Side-chain replacements in a minibinder for a Hymenobacter STAS/SEC14 protein

The target is a STAS/SEC14 domain-containing protein from Hymenobacter.

Target sequence: MPLTIHSLYYENAVGRLFEHADAYAVVQYKPGNRQFSDFKTFLIHVGNLLTRRGWTHILTDQRAMSPFTDEERALINQEWIHNEERKTIAAVLLPDDVFARLSSTQILHDAREGSLFYHVFQDEVAAATWLRQTRG

Starting binder sequence: NEESETDYADTPDDGLTEEEHRQKLKRKAQRGVRRAKRLLASVGGSSEMSVILRSPIKEYKALIAYLSQ

Predicted complex (target, then binder):
Amino acid sequence: MPLTIHSLYYENAVGRLFEHADAYAVVQYKPGNRQFSDFKTFLIHVGNLLTRRGWTHILTDQRAMSPFTDEERALINQEWIHNEERKTIAAVLLPDDVFARLSSTQILHDAREGSLFYHVFQDEVAAATWLRQTRG
Amino acid sequence: NEESETDYADTPDDGLTEEEHRQKLKRKAQRGVRRAKRLLASVGGSSEMSVILRSPIKEYKALIAYLSQ
Repeated sequence: MPLTIHSLYYENAVGRLFEHADAYAVVQYKPGNRQFSDFKTFLIHVGNLLTRRGWTHILTDQRAMSPFTDEERALINQEWIHNEERKTIAAVLLPDDVFARLSSTQILHDAREGSLFYHVFQDEVAAATWLRQTRG
Repeated sequence: NEESETDYADTPDDGLTEEEHRQKLKRKAQRGVRRAKRLLASVGGSSEMSVILRSPIKEYKALIAYLSQ
């Protein structure tokens, strides 16, 4: 089944954030350069959505994404990876762009010792299937 | 400011020649290989991360070869 049953929760220049009918957030990044303030705001909304719904699962769709900056990596490390009060389970669709994909892979490497659990997928259907299976 | 943006409207980074752009991209890919190899050395050879890292290494090397022709 395609991932078409979702509603838009928030959008800015960084991306679109959807609530999915199967109780996970869909984080869809847009292409192009990002302002750090917009990136921070976007991630604040992701966290708020998860908290409001009592959700722990996300689909992070980075396929269109430009490379993460050092500032963005630091924020993800502090607020998502090394945040003991937030345990997140992420299905990851890595960037198509090879430079962006390496930057994302560095963040996944950072996550190995943190509170963010992830698995990488080649397509959206596989990611959605895994997320449904890992929901309690 | 708007005057700076007008100066760069249709050109690549900072008005570089085509050859300068090739060399800049080649160096970026070479740095990518080194960075990916350092990450690979820090993980076990059969780990999930090692599988993920093989794709960018292969792609960077292909790009370097293309830019070196």

All structures and effects described here are computed predictions of the binding interface, not measurements.

What happens when E59W puts tryptophan into the binder's second helix? Predicted binding is weaker, so the starting design remains the reference, the best design so far. The binder's Glu59 rests against the target's Val98 and forms a salt bridge with its Arg101. Trp59 cannot be placed reliably, but losing the negative charge opposite that arginine is a plausible cost.

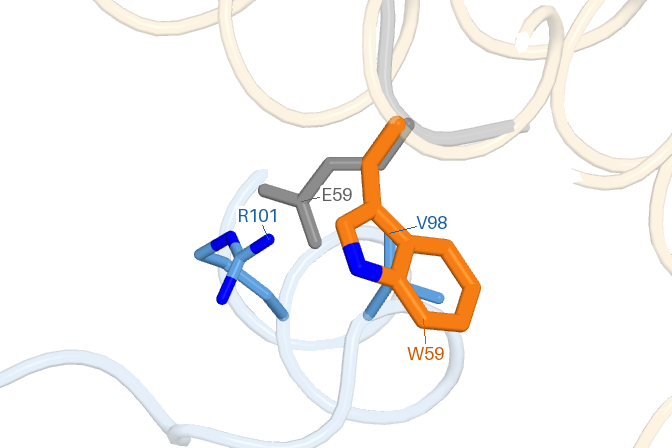
E59W is laid onto the earlier design's pose near target Val98 and Arg101, with the old side chain gray, the new one orange and target residues blue. Here and below, any dashes link polar atoms that lie close in one sampled model; some don't hold up in repeat predictions, and the text doesn't count them.

How does M49L, in the same helix, fare? It is predicted to improve binding and becomes the reference. The binder's Met49 touches target Thr105, Leu108 and His109, while Leu49 keeps the latter two and trades Thr105 for Arg112. Binder Glu48 also gains contact with target Val120. Leucine may suit this site because it stays hydrophobic while being less flexible than methionine.

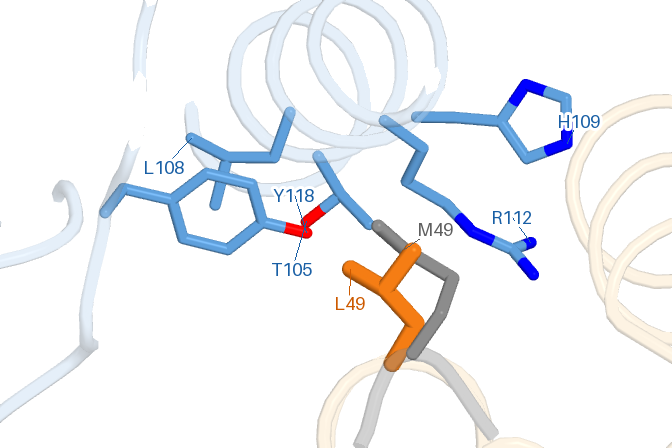
M49L is shown with target Thr105, Leu108, His109, Arg112 and Tyr118.

What does S42E do in the binder's first helix? The calculation favors it, and it joins Leu49 in the reference. Both serine and glutamate hydrogen-bond to the target's His109. Around them, binder Leu39 gains contact with target Thr105 and binder Val43 with His109, while binder Glu48 and Leu49 lose target Val120 and Arg112, respectively. This mixed exchange offers no clear cause for the gain.

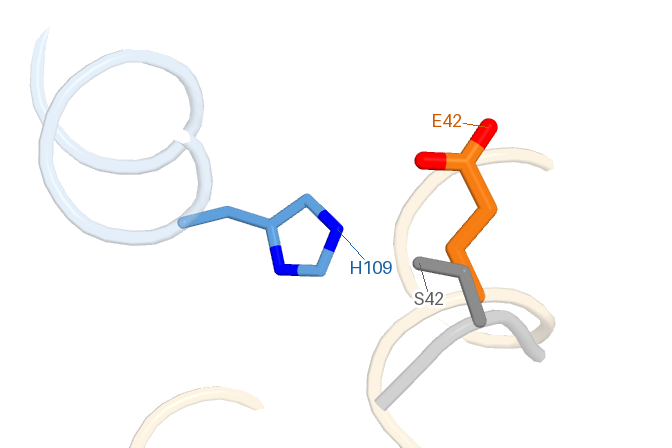
S42E is shown beside target His109.

What if R35F brings an aromatic ring to the first helix? Predicted binding is much weaker, and the replacement is dropped. The binder's Arg35 lies against the target's Leu102, whereas the phenylalanine variant has no dependable pose. A broad, rigid ring may fit poorly where a flexible chain lay, though there are no new contacts to confirm this.

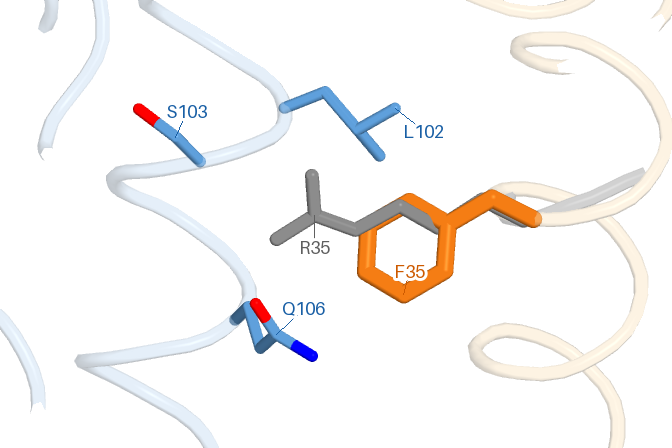
R35F is shown with target Leu102, Ser103 and Gln106.

What comes of E59D, which keeps the charge but shortens the side chain? It is predicted to impair binding severely, so the reference keeps Glu59. That glutamate reaches the target's Val98 and Arg101, but the placement of aspartate is uncertain. Together with the tryptophan result, this suggests that the position needs both a negative charge and enough length to deliver it.

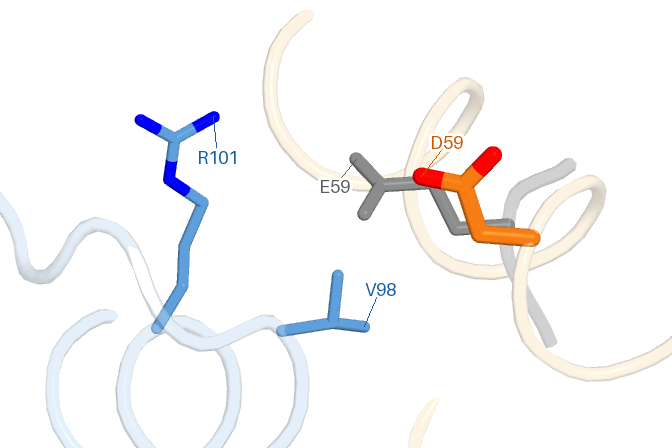
E59D appears with target Val98 and Arg101.

How do E5H, Y8F, K28R and L39D act together? The predicted effect is strongly negative, and none is carried forward. In the reference's N-terminal loop, Glu5 grazes target Pro67 and Tyr8 meets target Phe99. In its first helix, Lys28 also meets Phe99, and Leu39 lies across target Thr105, Gln106 and His109. None of the new side chains can be located with confidence. L39D is a reasonable suspect because it puts a charge in place of a packed hydrophobic group, but this trial cannot separate the replacements.

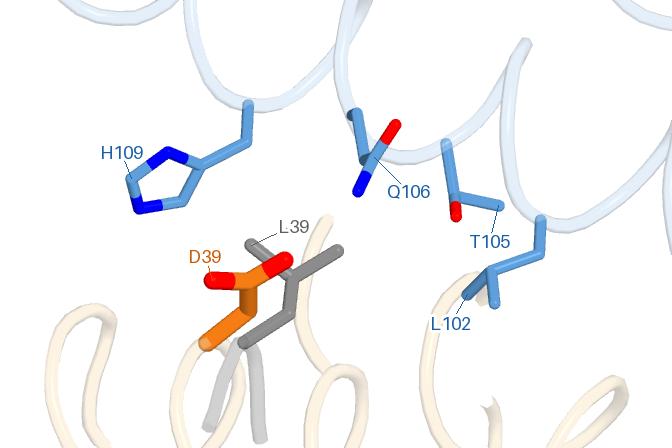
L39D is shown with target Leu102, Thr105, Gln106 and His109.

What is the effect of A36K in the first helix? It is predicted to diminish binding greatly, leaving the reference as it is. The binder's small Ala36 sits against the target's Leu102, and the lysine variant yields no trustworthy arrangement. There is probably too little room for a long, charged side chain so close to this hydrophobic residue.

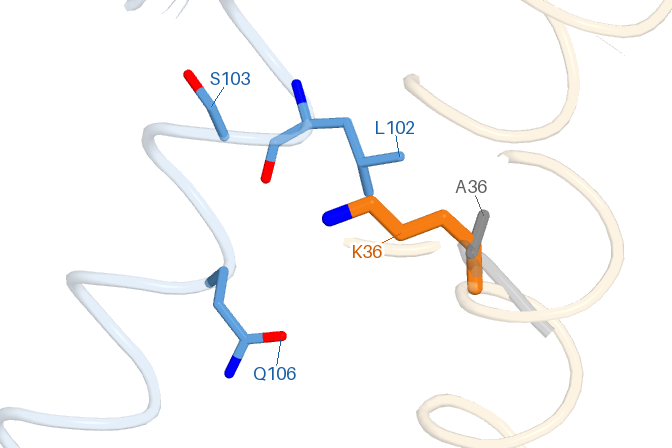
A36K is laid onto the earlier design's pose near target Leu102, Ser103 and Gln106.

How does the second helix respond to I52E? The calculation strongly disfavors it, and Ile52 stays in the binder. Isoleucine nestles against the target's Leu94 and Val120. Glutamate keeps Leu94 and hydrogen-bonds to target Gln122, but gives up Val120. Elsewhere, binder Glu48 gains a hydrogen bond to target His119, while binder Glu59 loses its salt bridge to target Arg101. The new hydrogen bonds apparently cannot repay these losses and the cost of putting a charge on a nonpolar patch.

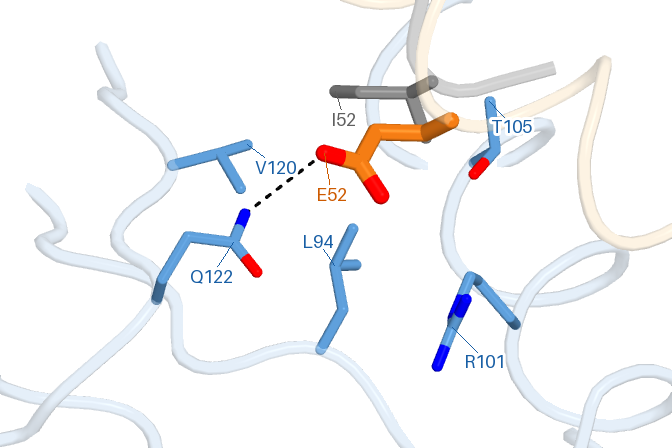
I52E is shown with target Leu94, Arg101, Thr105, Val120 and Gln122.

What does T6Q do in the binder's N-terminal loop? Predicted binding is about the same, and the reference stands. The binder's Thr6 only brushes the target's Asn33, and Gln6 finds no lasting partner. Binder Arg35 loses its contact with target Leu102, with no evident net cost.

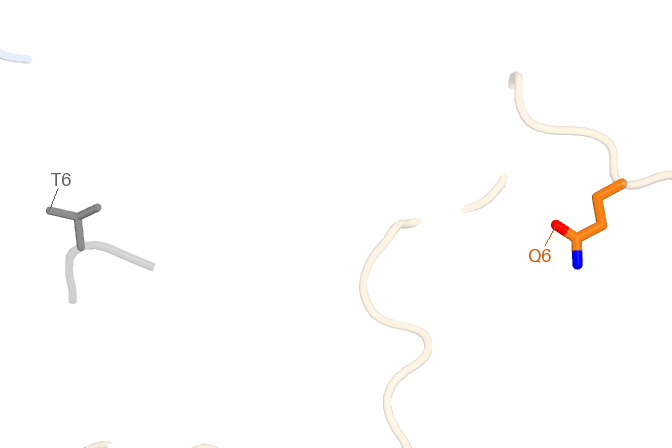
T6Q is shown with the old binder laid onto the new pose and no target residue close enough to draw.

And what about T6Y at the same position? The predicted effect is again neutral, so threonine is retained. Tyrosine trades the faint touch on target Asn33 for no consistent contact, although binder Glu48 now meets target Val120. In this reference, the side chain at position 6 seems to contribute little.

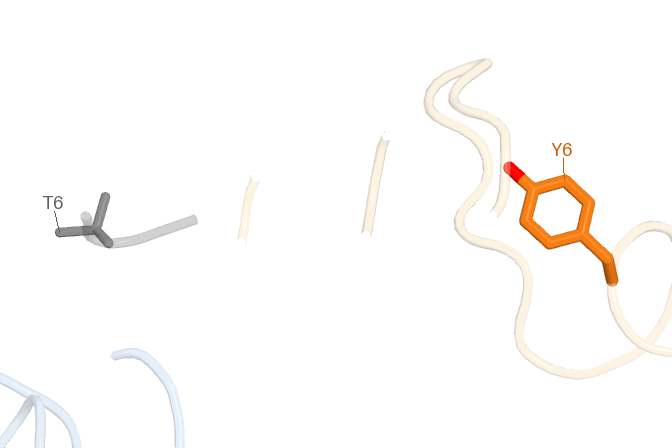
T6Y is shown with the old binder laid onto the new pose, with no target residue near enough to appear.

What follows from K28F in the first helix? It is predicted to impair binding and is not kept. Both lysine and phenylalanine lean on the target's Phe99, but contacts suffer in the binder's other helix. Binder Glu59 loses its salt bridge to target Arg101, and binder Tyr60 loses its hydrogen bond to the backbone of target Val98 and its contact with target Leu102. The ring may shift how the helices sit on the target.

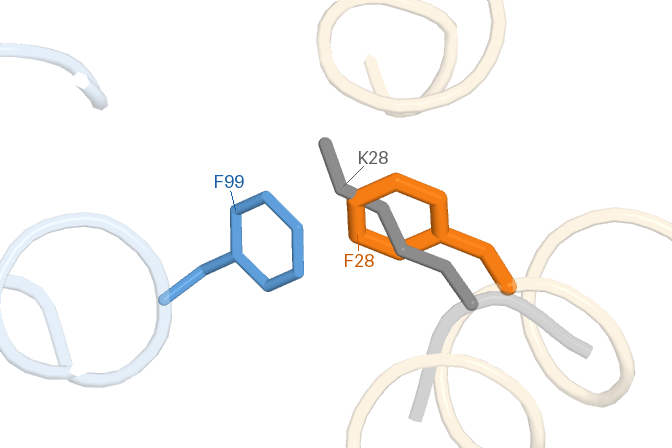
K28F is shown beside target Phe99.

How does P56I, within the second helix, compare? Predicted binding is much stronger, and this variant becomes the reference. The binder's Pro56 touches only the target's Val98, whereas Ile56 also reaches its Arg101 and Leu102. Binder Tyr60 loses its hydrogen bond to the Val98 backbone, but the wider packing seems to outweigh that. Removing proline may also steady the helix, since proline lacks the backbone NH used in helical hydrogen bonds.

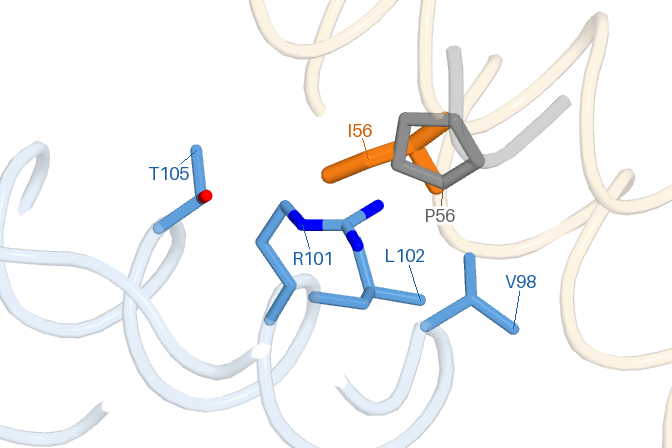
P56I is shown with target Val98, Arg101, Leu102 and Thr105.

What happens when E42S restores the starting serine? Predicted binding hardly changes, and the reference keeps Glu42. Serine preserves the hydrogen bond to target His109 and adds a backbone hydrogen bond with target Arg112, which binder Leu49 now touches too. Meanwhile binder Ala36, Leu39 and Val43 each lose some packing. Glutamate's earlier advantage does not reappear, so it may depend on the rest of the binder.

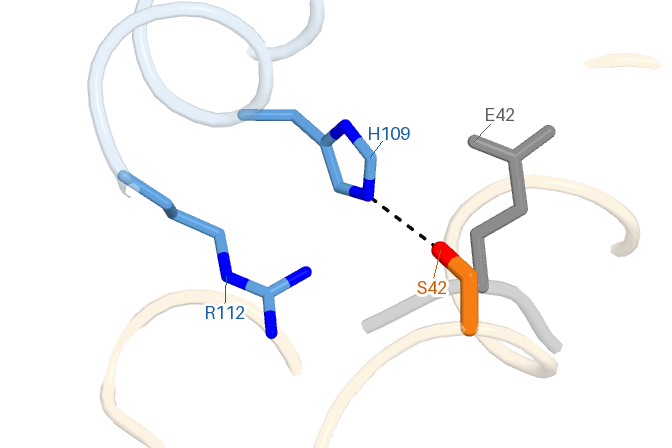
E42S appears with target His109 and Arg112.

What does R35L do in the first helix? The calculation shows no clear preference, so Arg35 stays in the reference. Arginine now only skims the target's Leu102, while leucine settles against both that residue and target Gln106. Binder Glu42 and Val43 gain contacts with target Arg112, but binder Ala36 loses Leu102 and binder Leu39 loses target Thr105, so gains and losses may cancel. The contrast with phenylalanine suggests that shape matters more than charge here.

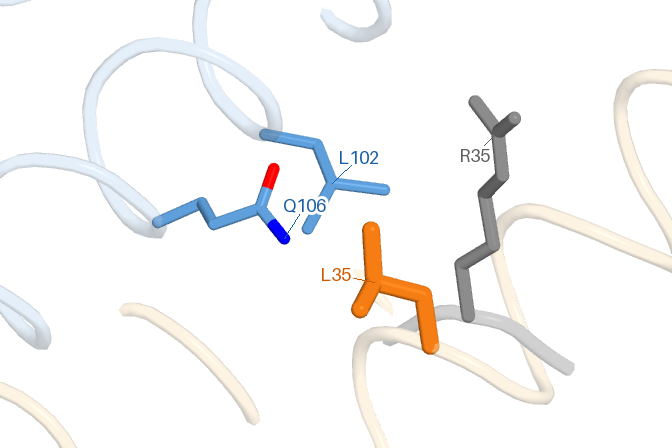
R35L is shown with target Leu102 and Gln106.

What if L49W enlarges a side chain in the second helix? The predicted effect is negative, and the binder keeps Leu49. In this reference, leucine contacts the target's Leu108, His109 and Tyr118. Tryptophan exchanges His109 for target Thr105, and binder Glu42 loses its hydrogen bond to that histidine. The large ring probably disturbs the fit around His109.

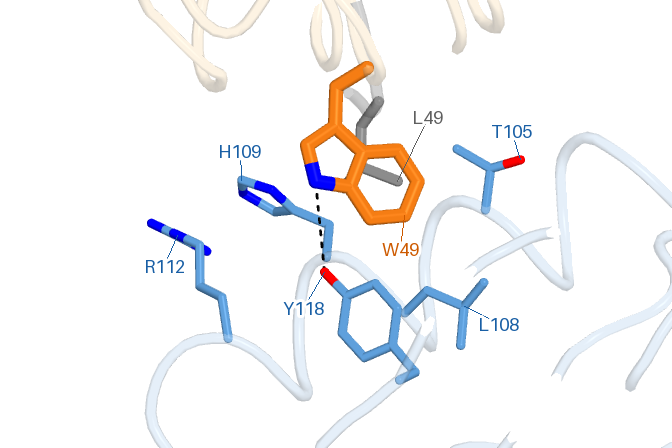
L49W is shown with target Thr105, Leu108, His109, Arg112 and Tyr118.

How does the combination of Y8F, H21K, R35L and Y60L fare? It is predicted to boost binding, and all four replacements enter the reference. The binder's Tyr8 has no stable partner in the preceding reference, but Phe8 lies against the target's Pro67, Phe99 and Leu102. In the same loop, binder Ser4 and Thr6 gain hydrogen bonds to target Asp70, and Thr6 adds a backbone hydrogen bond with target Gln106. Binder position 21 makes no persistent contact as either histidine or lysine.

The binder's Leu35 again turns a glancing touch on target Leu102 into packing against Leu102 and Gln106. Binder Leu60 keeps the tyrosine's contacts with target Val98 and Phe99 but loses Leu102, and binder Ala36, Leu39 and Leu49 also shed some packing. Since R35L alone is neutral, a better-seated loop is a plausible explanation, but no single replacement can be given the credit.

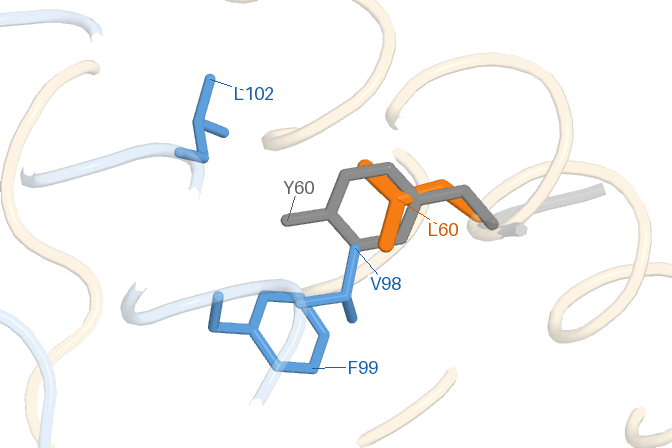
Y60L is shown with target Val98, Phe99 and Leu102.

What is the result of L60E in the second helix? Predicted binding is weaker, so the reference keeps Leu60. Leucine covers the target's Val98 and Phe99, while glutamate holds only Val98. A carboxylate is probably a poor match for this hydrophobic surface, and renewed contact between binder Leu49 and target Tyr118 does not make up the difference.

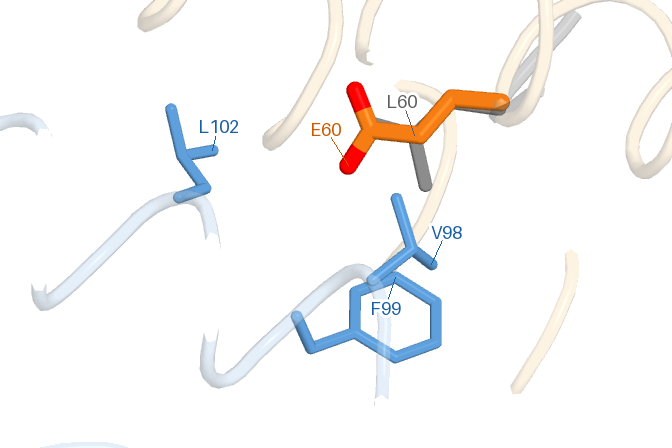
L60E is shown with target Val98, Phe99 and Leu102.

The best design overall carries Y8F, H21K, R35L, S42E, M49L, P56I and Y60L. Its predicted binding is much stronger than that of the starting design, and its interface is modelled with confidence.

Final binder sequence: NEESETDFADTPDDGLTEEEKRQKLKRKAQRGVRLAKRLLAEVGGSSELSVILRSIIKELKALIAYLSQ

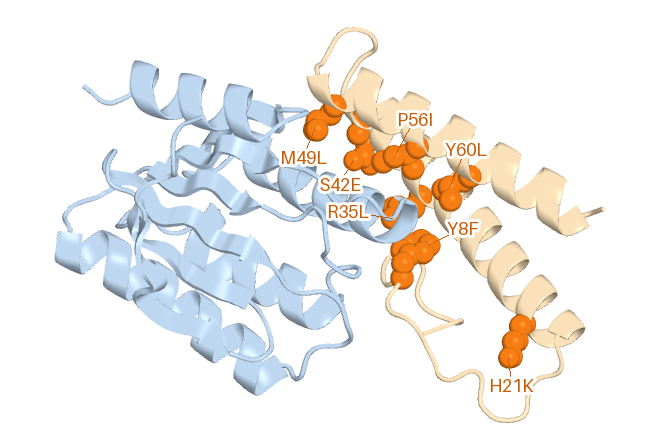
The final complex shows the target in pale blue and the binder in pale orange, with side chains that differ from the start as orange spheres.

The predictions favor a binder that covers the target helix from Val98 to Arg112 with medium-sized hydrophobic side chains. The clearest cases are binder Ile56, against target Val98, Arg101 and Leu102, and binder Leu49, against target Leu108 and His109. The binder's Leu35, Leu39 and Leu53 line the same helix, and its Ile52 extends the nonpolar surface to target Leu94 and Val120. The target's Phe99 is surrounded by binder residues including Phe8, Leu25, Lys28, Leu60 and Leu63.

Among polar contacts, the predictions favor glutamate at binder position 59, long enough to pair with target Arg101. Either glutamate or serine at binder position 42 can hydrogen-bond to target His109. The calculation disfavors charges at binder positions 36, 52 and 60, and possibly 39, as well as the aromatic rings tried at 28, 35, 49 and 59, aspartate at 59 and proline at 56.